Designing a minibinder against Bdellovibrio MoaE

The binder covers a surface of MoaE, a molybdenum cofactor biosynthesis protein from Bdellovibrio, where strands, helices and loops meet. Tryptophans and aliphatic side chains make much of this surface hydrophobic, while glutamate and arginine supply charge.

Target sequence: MGFIHCEITHEVLSPAKSWDLLQNNTQGAIIWFLGNVRDHNEGQKVTAITYEGISVLGENTLKKICEECHDKWGPDLDFVVVHRVGTLLVGETSIIIGVASPHRVAAYESSRYIIEQIKLRLPIWKKEHYASGKEAWLRGNSLNG

Starting binder, 86 residues: NKEKFDKGINLLKKLKELFDGNQDWLRAVYFMIKSLNTKTPDELRDELKKAGFPDKQVDGTVEVFKAFRKLGITKKEADEIIMKVQ

Computed backbone of the complex, before any changes:
């Protein structure tokens, strides 16, 4: 059974740490997704995004999503999924998803599945802060929009 | 205790029904839980309206909030109850 690391943290995310967790000489393909805070949304200038949610449920949800990938694409997949919560400035990374697989097709399919299931199931929501001083909770879970 | 948890589970299951499977009932529950020791029912209602929930869902969430407080459900216990409802 492959390695699964799922974490929701207030700490700044480190791609280097995630890379180190996913090192496995039996794997031939690694796919990475990094979600960063952008400086605009729907024509408005964004200054920050606050991510909040139910962390214990969130970590369990991420783990279940990765386990579903083992059922669908094989037991030899390794996963790192780390989501940051708190108030993040433009350019900061909110999520890192790493998938390592013996074959690239399973890596791509699993990465896509994890992203889409997070949009539907992860109990983390975002509040955008605008240059105007206004704030708004966005509809949908993290990665939506 | 067990009776308190069972009541909490039933309250959340009924609340979930107000969201017709296509709704973010967990988001409403999140607002409720973070408010348990810090906000009045009216303050929670205002926050839920600003977050875009329709009136029926706002009303149901506020009623569960009041019931959770009456039962003495803590934030940690509420997290456990949510896990059971999932």
């Amino acid at each position: 059974m492959g390695f699964i690391h799922c974490e929701i943290t207030h700490e700044v995310l480190s791609p280097a740490k995630s890379w180190d967790l996913l090192q496995n000489n039996t794997q031939g393909a690694i796919i990475w997704f990094l979600g960063n805070v952008r400086d605009h949304n729907e024509g408005q200038k964004v200054t920050a995004i606050t991510y909040e949610g139910i962390s214990v449920l969130g970590e369990n949800t991420l783990k279940k999503i990765c386990e579903e990938c083992h059922d669908k694409w094989g037991p030899d997949l390794d996963f790192v999924v780390v989501h940051r919560v708190g108030t993040l400035l433009v350019g900061e990374t909110s999520i890192i998803i790493g998938v390592a697989s013996p074959h690239r097709v399973a890596a791509y399919e699993s990465s896509r599945y994890i992203i889409e299931q997070i949009k539907l199931r992860l109990p983390i929501w975002k509040k955008e802060h605008y240059a105007s001083g206004k704030e708004a909770w966005l509809r949908g879970n993290s990665l939506n929009g | 205790n067990k009776e308190k948890f069972d009541k909490g589970i039933n309250l959340l299951k009924k609340l979930k029904e107000l969201f017709d499977g296509n709704q973010d009932w967990l988001r409403a529950v999140y607002f409720m839980i973070k408010s348990l020791n810090t906000k009045t029912p009216d303050e929670l209602r205002d926050e839920l309206k600003k977050a875009g929930f329709p009136d029926k869902q706002v009303d149901g969430t506020v009623e569960v909030f009041k019931a959770f407080r009456k039962l003495g459900i803590t934030k940690k216990e509420a997290d456990e109850i949510i896990m059971k409802v999932q």

All structures and binding effects here were computed, and would need experiments to confirm them.

In the starting model, the binder's second helix lay against target Glu52, Gly53, Ile54, Leu57, Trp125 and Trp137, and its fifth helix met target Val56, Leu57 and Asn60. Each trial mutated the current lead, meaning the best binder so far.

1. R27F, Y30K and F31W together ranked far worse than the starting design. In the binder's second helix, Arg27 had rested on target Trp125 and Phe31 on target Trp137, while Tyr30 had hydrogen-bonded to target Glu52 and covered target Gly53, Ile54 and Trp125. The variant could not be placed reliably, so losing the ring at position 30 was only one possible cause.

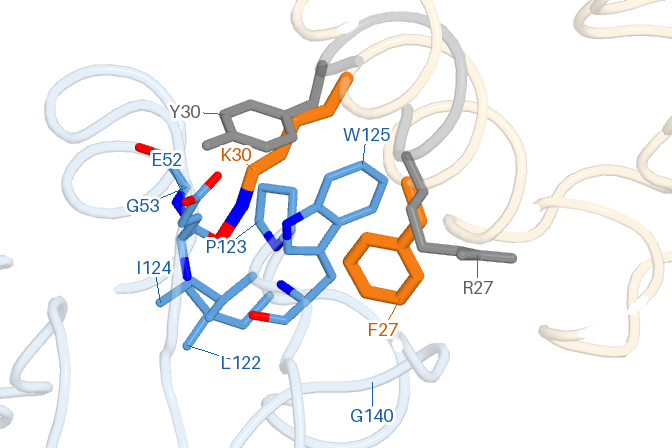
Y30K and R27F near target Glu52 and Trp125, with old side chains gray, new ones orange and target residues blue. Throughout, dashed lines are the polar contacts of just the one model drawn; the text goes by what most predictions agree on, which may be fewer bonds.

2. L26I, K34R and M83F were predicted to destabilize the complex greatly. Binder Leu26 had bridged target Leu57 and Trp125, Lys34 had formed a salt bridge with target Glu52, and Met83 had lain against target Val56, Leu57 and Asn60. Altered hydrophobic shapes may have fitted poorly, but no dependable arrangement emerged to show this.

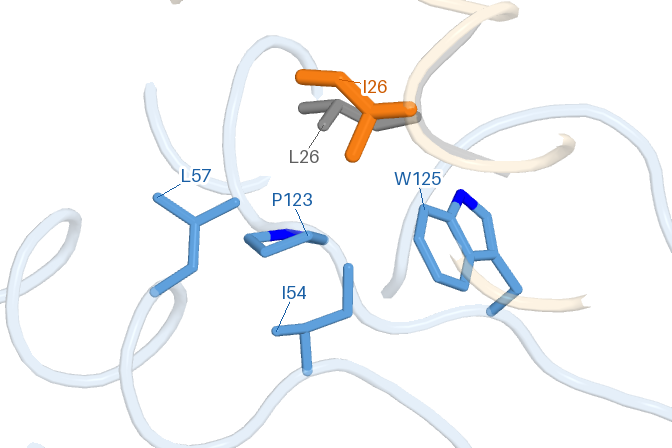
L26I beside target Leu57 and Trp125.

3. With Y30F and I82R, the design ranked far worse. It lost the hydroxyl available to target Glu52 and gained a charge where binder Ile82 had grazed the hydrophobic target residues Ile54 and Leu57. Either change could have hurt, and the binding geometry was uncertain.

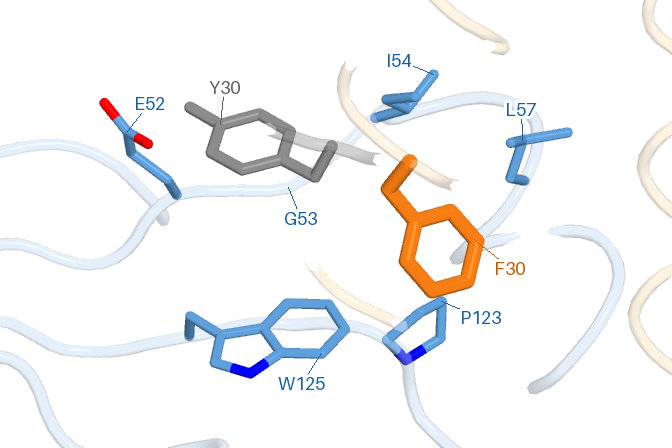
Y30F near target Glu52, Ile54 and Trp125.

4. F31L with Q86R ranked worse. Binder Leu31 failed to maintain phenylalanine's contact with target Trp137, whereas the terminal Arg86 still leaned on target Leu57. Lost aromatic packing seemed the likelier cost, despite new hydrogen bonds from binder Gln23 to target Trp125 and the target Leu122 backbone.

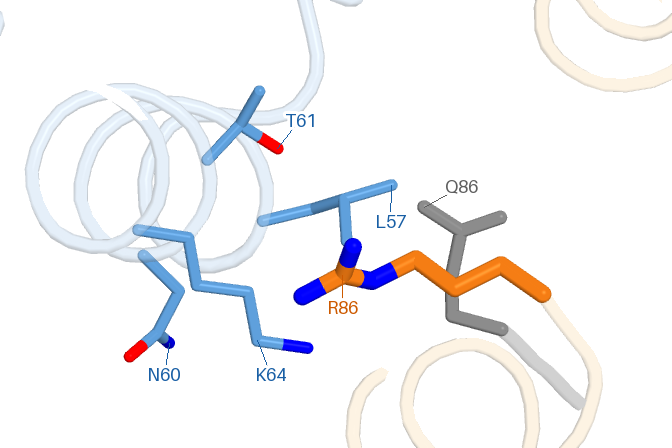
Q86R beside target Leu57 and Asn60.

5. Y30N and M83Q brought a large predicted destabilization. Polar amides replaced the binder's ring over target Ile54 and Trp125 and its methionine against target Val56 and Leu57. This plausibly sacrificed hydrophobic packing, although the new contacts could not be established.

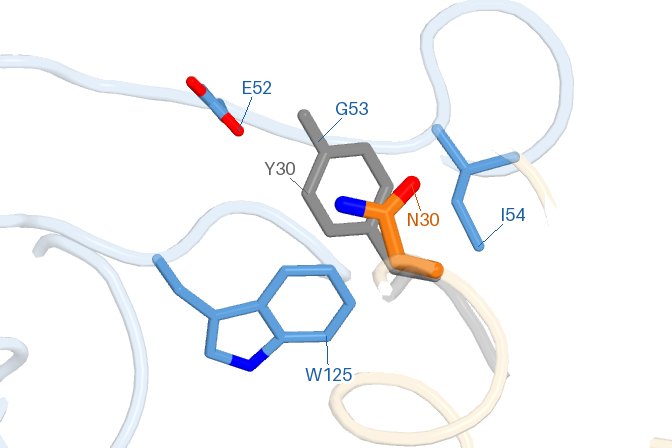
Y30N near target Glu52, Gly53 and Ile54.

6. The combination L26P, Y30E and F31Y ranked far worse. Proline could have disrupted the binder's second helix, and glutamate could have been repelled by target Glu52, the tyrosine's former partner. Without a trustworthy model of the complex, both explanations remained conjecture.

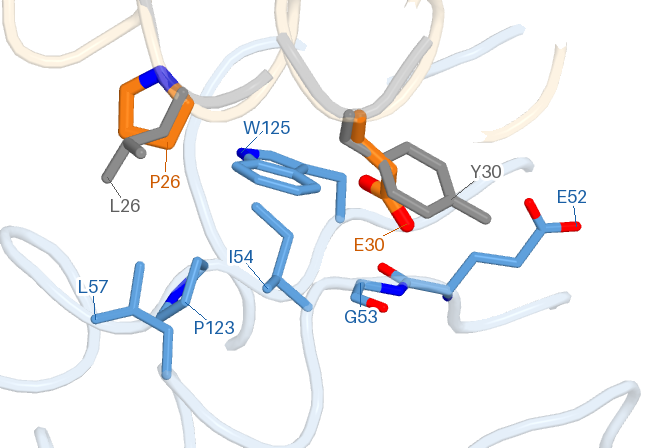
Y30E and L26P, overlaid on the earlier design's pose, near target Glu52, Leu57 and Trp125.

7. R27Y and M83Q were predicted to destabilize the complex. Binder Tyr27 kept the contact with target Trp125, reached target Arg139 and hydrogen-bonded to the target Leu138 backbone, while binder Gln23 bonded to the target Leu122 backbone. However, binder Gln83 lost target Leu57 and only brushed target Val56 and Asn60, which probably outweighed those gains.

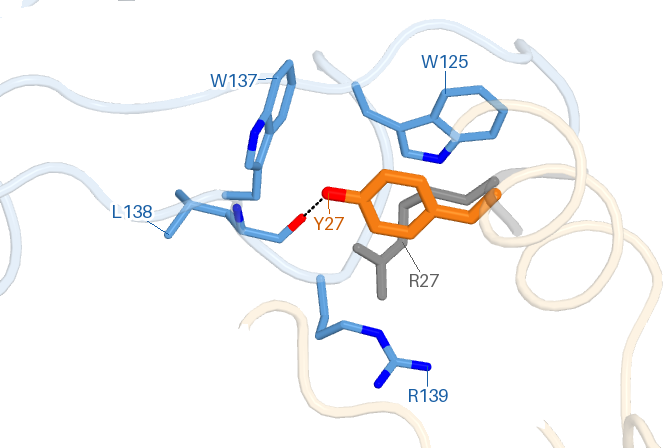
R27Y among target Trp125, Leu138 and Arg139.

8. L26I paired with Q86I ranked far worse. Both original residues had touched target Leu57, and the variant had no reliable placement. Isoleucine branches nearer the backbone than leucine and may have suited helical position 26 poorly, but L26I was never tested alone.

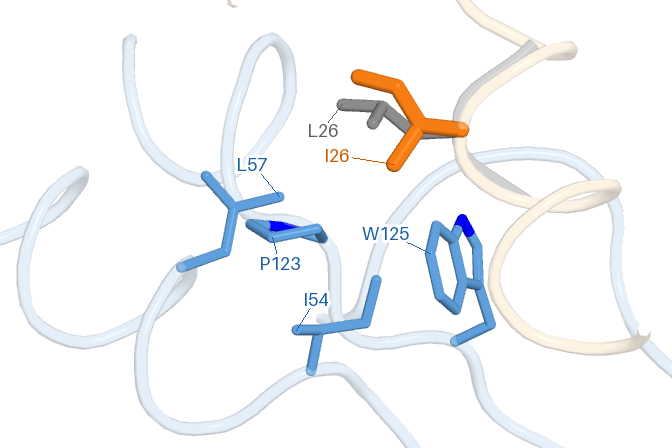
L26I near target Ile54, Leu57 and Trp125.

9. R27L and I82V left the ranking essentially unchanged, so the starting design remained the current lead. Binder Leu27 took over arginine's contact with target Trp125, suggesting that the charge was dispensable, and Val82 stayed at the fringe of target Ile54 and Leu57. Binder Asp79 gained contact with target Val56, while Tyr30 lost target Trp125.

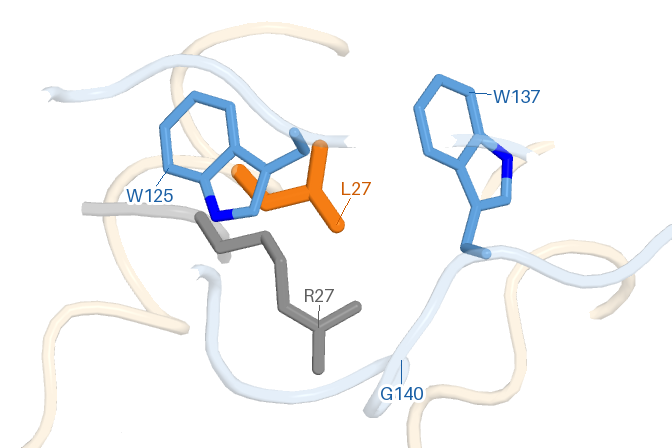
R27L beside target Trp125 and Trp137.

10. L26M, R27A and G52R were predicted to destabilize the complex severely. Alanine offered target Trp125 little surface, methionine reshaped the neighboring contact, and arginine replaced a binder loop glycine near the like-charged target Arg139. The modelled complex was too uncertain to distinguish these possible causes.

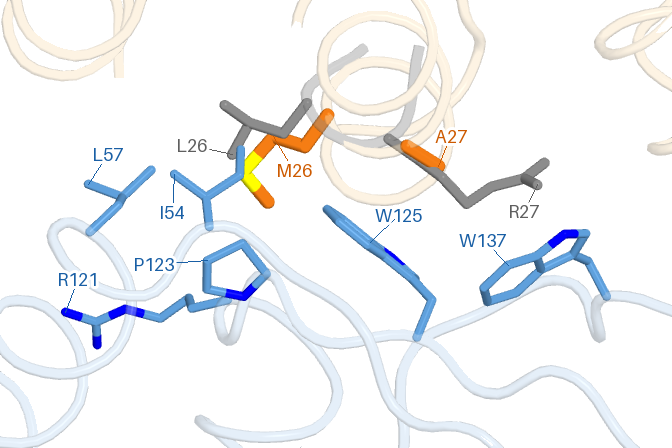
L26M and R27A near target Leu57 and Trp125.

11. L26F and F31Y ranked worse. Binder Phe26 retained target Leu57 and Trp125 and added target Pro123, but Tyr31 scarcely reached target Trp137. Weaker packing at position 31 may have been responsible, although the extra bulk at 26 could also have contributed.

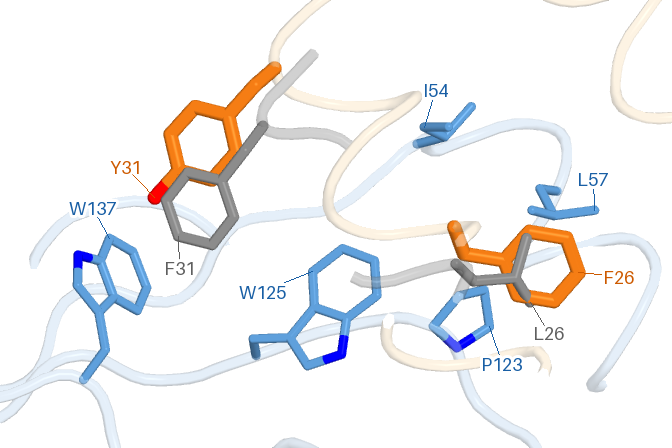
L26F and F31Y with target Pro123, Trp125 and Trp137.

12. R27F, K34R and I82V ranked better, and all three entered the current lead. Binder Phe27 spanned target Trp125 and Trp137, where arginine had met only the former. Arg34 preserved the salt bridge to target Glu52, Val82 remained peripheral, and binder Gln23 gained hydrogen bonds to target Leu122 and Trp125. Broader aromatic packing was a plausible benefit. R27F and K34R had also appeared in trials 1 and 2, suggesting that those losses depended on the accompanying mutations.

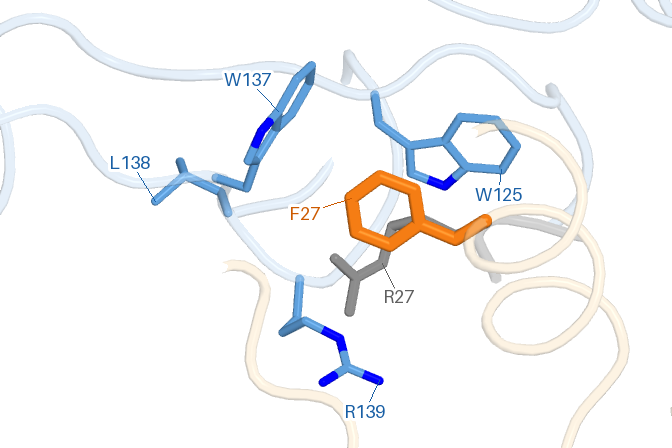
R27F beside target Trp125 and Trp137.

13. Q23M, F27R and M83L ranked worse than the new lead. Binder Met23 exchanged hydrogen bonds for packing on target Arg121, Leu122, Pro123 and Trp125. The restored Arg27 lost target Trp137 and sat near the positive target Arg139, while Leu83 lost target Asn60. Repulsion and reduced packing at 27 and 83 could have explained the decline.

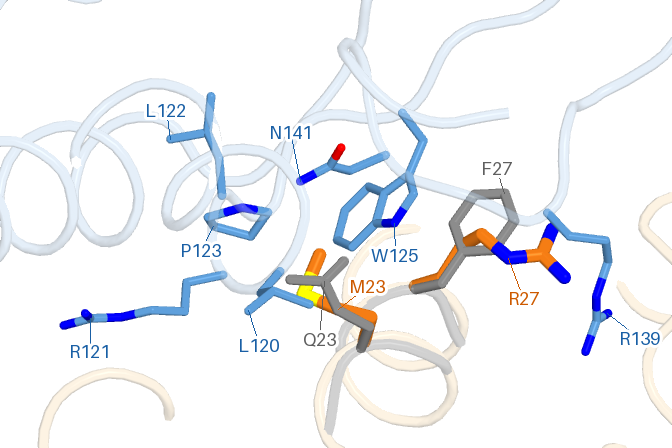
Q23M and F27R near target Arg121, Trp125 and Arg139.

14. L18N and Q23M were predicted to stabilize the complex and were carried forward. Binder Gln23 had hydrogen-bonded to target Trp125 and the backbone of target Arg121 and Leu122; methionine instead nestled against target Leu120, Arg121 and Trp125. Position 18, in the binder's first helix, made no lasting target contact in either form, so hydrophobic packing by Met23 was the likelier contributor.

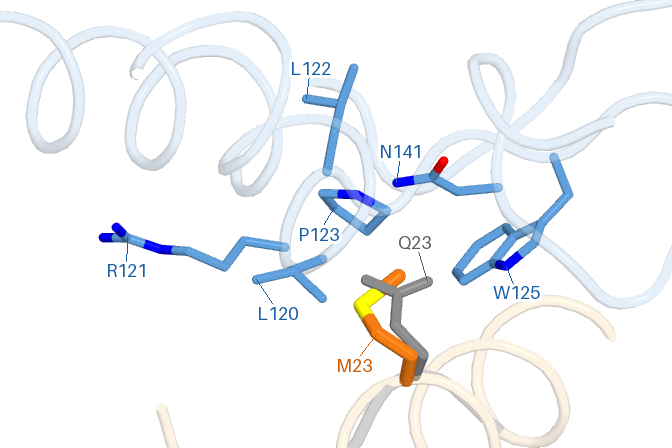
Q23M among target Leu120, Arg121 and Trp125.

15. Y30H with P54L ranked better, giving the next current lead. Binder His30 kept tyrosine's packing partners and its hydrogen bond to target Glu52, and Arg34 now also lay against that glutamate. The smaller polar ring may have made room for it. Binder loop position 54 had no persistent target contact before or after, so the contacts did not explain any contribution from it.

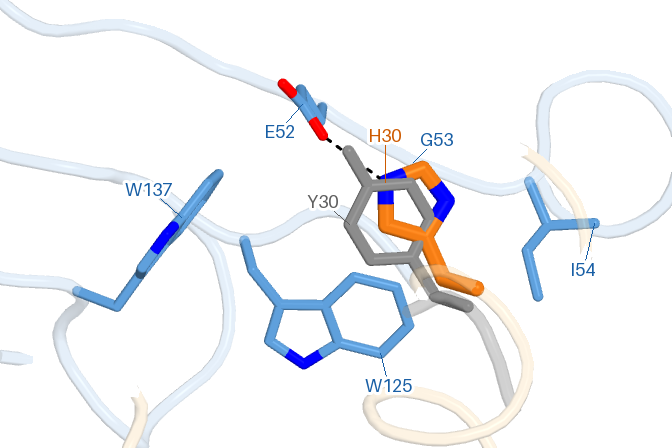
Y30H near target Glu52, Ile54 and Trp125.

16. A large destabilization was predicted for R34L, A51S and F53W. Leucine could not retain the salt bridge to target Glu52, a likely cost. Binder Ala51 had skimmed target Trp137 and Arg139, and binder Phe53 had rested on that arginine, so those mutations may also have mattered. The variant's position on the target was unresolved.

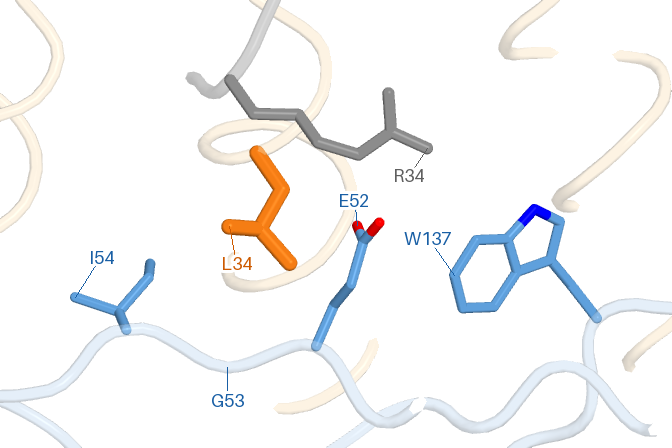
R34L near target Glu52.

17. F31L and N37D ranked worse and were not kept. Binder Leu31 still touched target Trp137, and loop position 37 remained without a regular partner. Elsewhere, binder Met23 traded target Leu120 for Pro123, His30 lost target Ile54, Met83 lost target Asn60, and Arg34 approached the like-charged target Lys127. These shifts may have outweighed a new hydrogen bond from binder Glu47 to target Trp137.

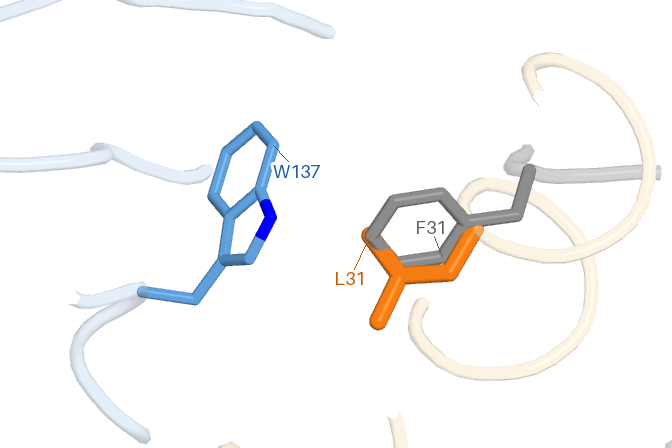
F31L beside target Trp137.

The best design was the lead from trial 15, carrying L18N, Q23M, R27F, Y30H, K34R, P54L and I82V. It ranked far better than the start, and its interface was predicted with confidence.

Final sequence: NKEKFDKGINLLKKLKENFDGNMDWLFAVHFMIRSLNTKTPDELRDELKKAGFLDKQVDGTVEVFKAFRKLGITKKEADEIVMKVQ

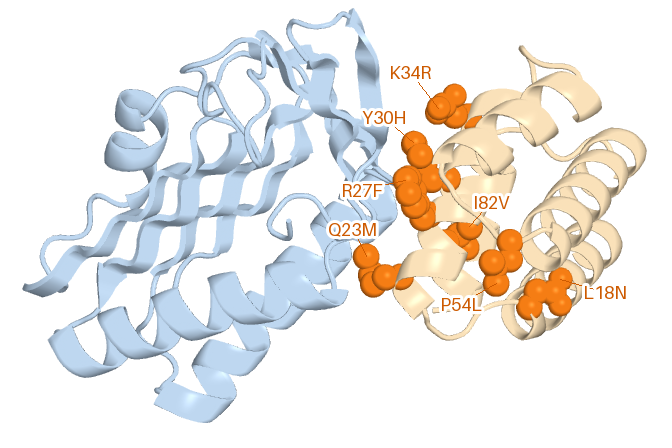
The final complex, with the target pale blue, the binder pale orange and side chains that differ from the start as orange spheres.

The predictions favored a binder whose second helix covered the target's tryptophans with hydrophobic side chains: Met23 and Leu26 against target Trp125, Phe27 across both rings, and Phe31 against target Trp137. Target Glu52 was best served by a hydrogen-bonding ring at binder position 30 and a positive charge at 34, here histidine and arginine. Flexible, hydrophobic Met83 suited the target helix around Leu57, which binder Gln86 also touched. Target Arg139 was held by a salt bridge from binder Asp24, a backbone hydrogen bond from binder Gly52 and packing from binder Phe53.

The predictions disfavored every combination that replaced binder Leu26, Phe31 or Met83, removed the polar ring at 30 or the charge at 34, or introduced arginine near target Arg139. Because mutations always came in groups, these preferences for individual positions remained inferences.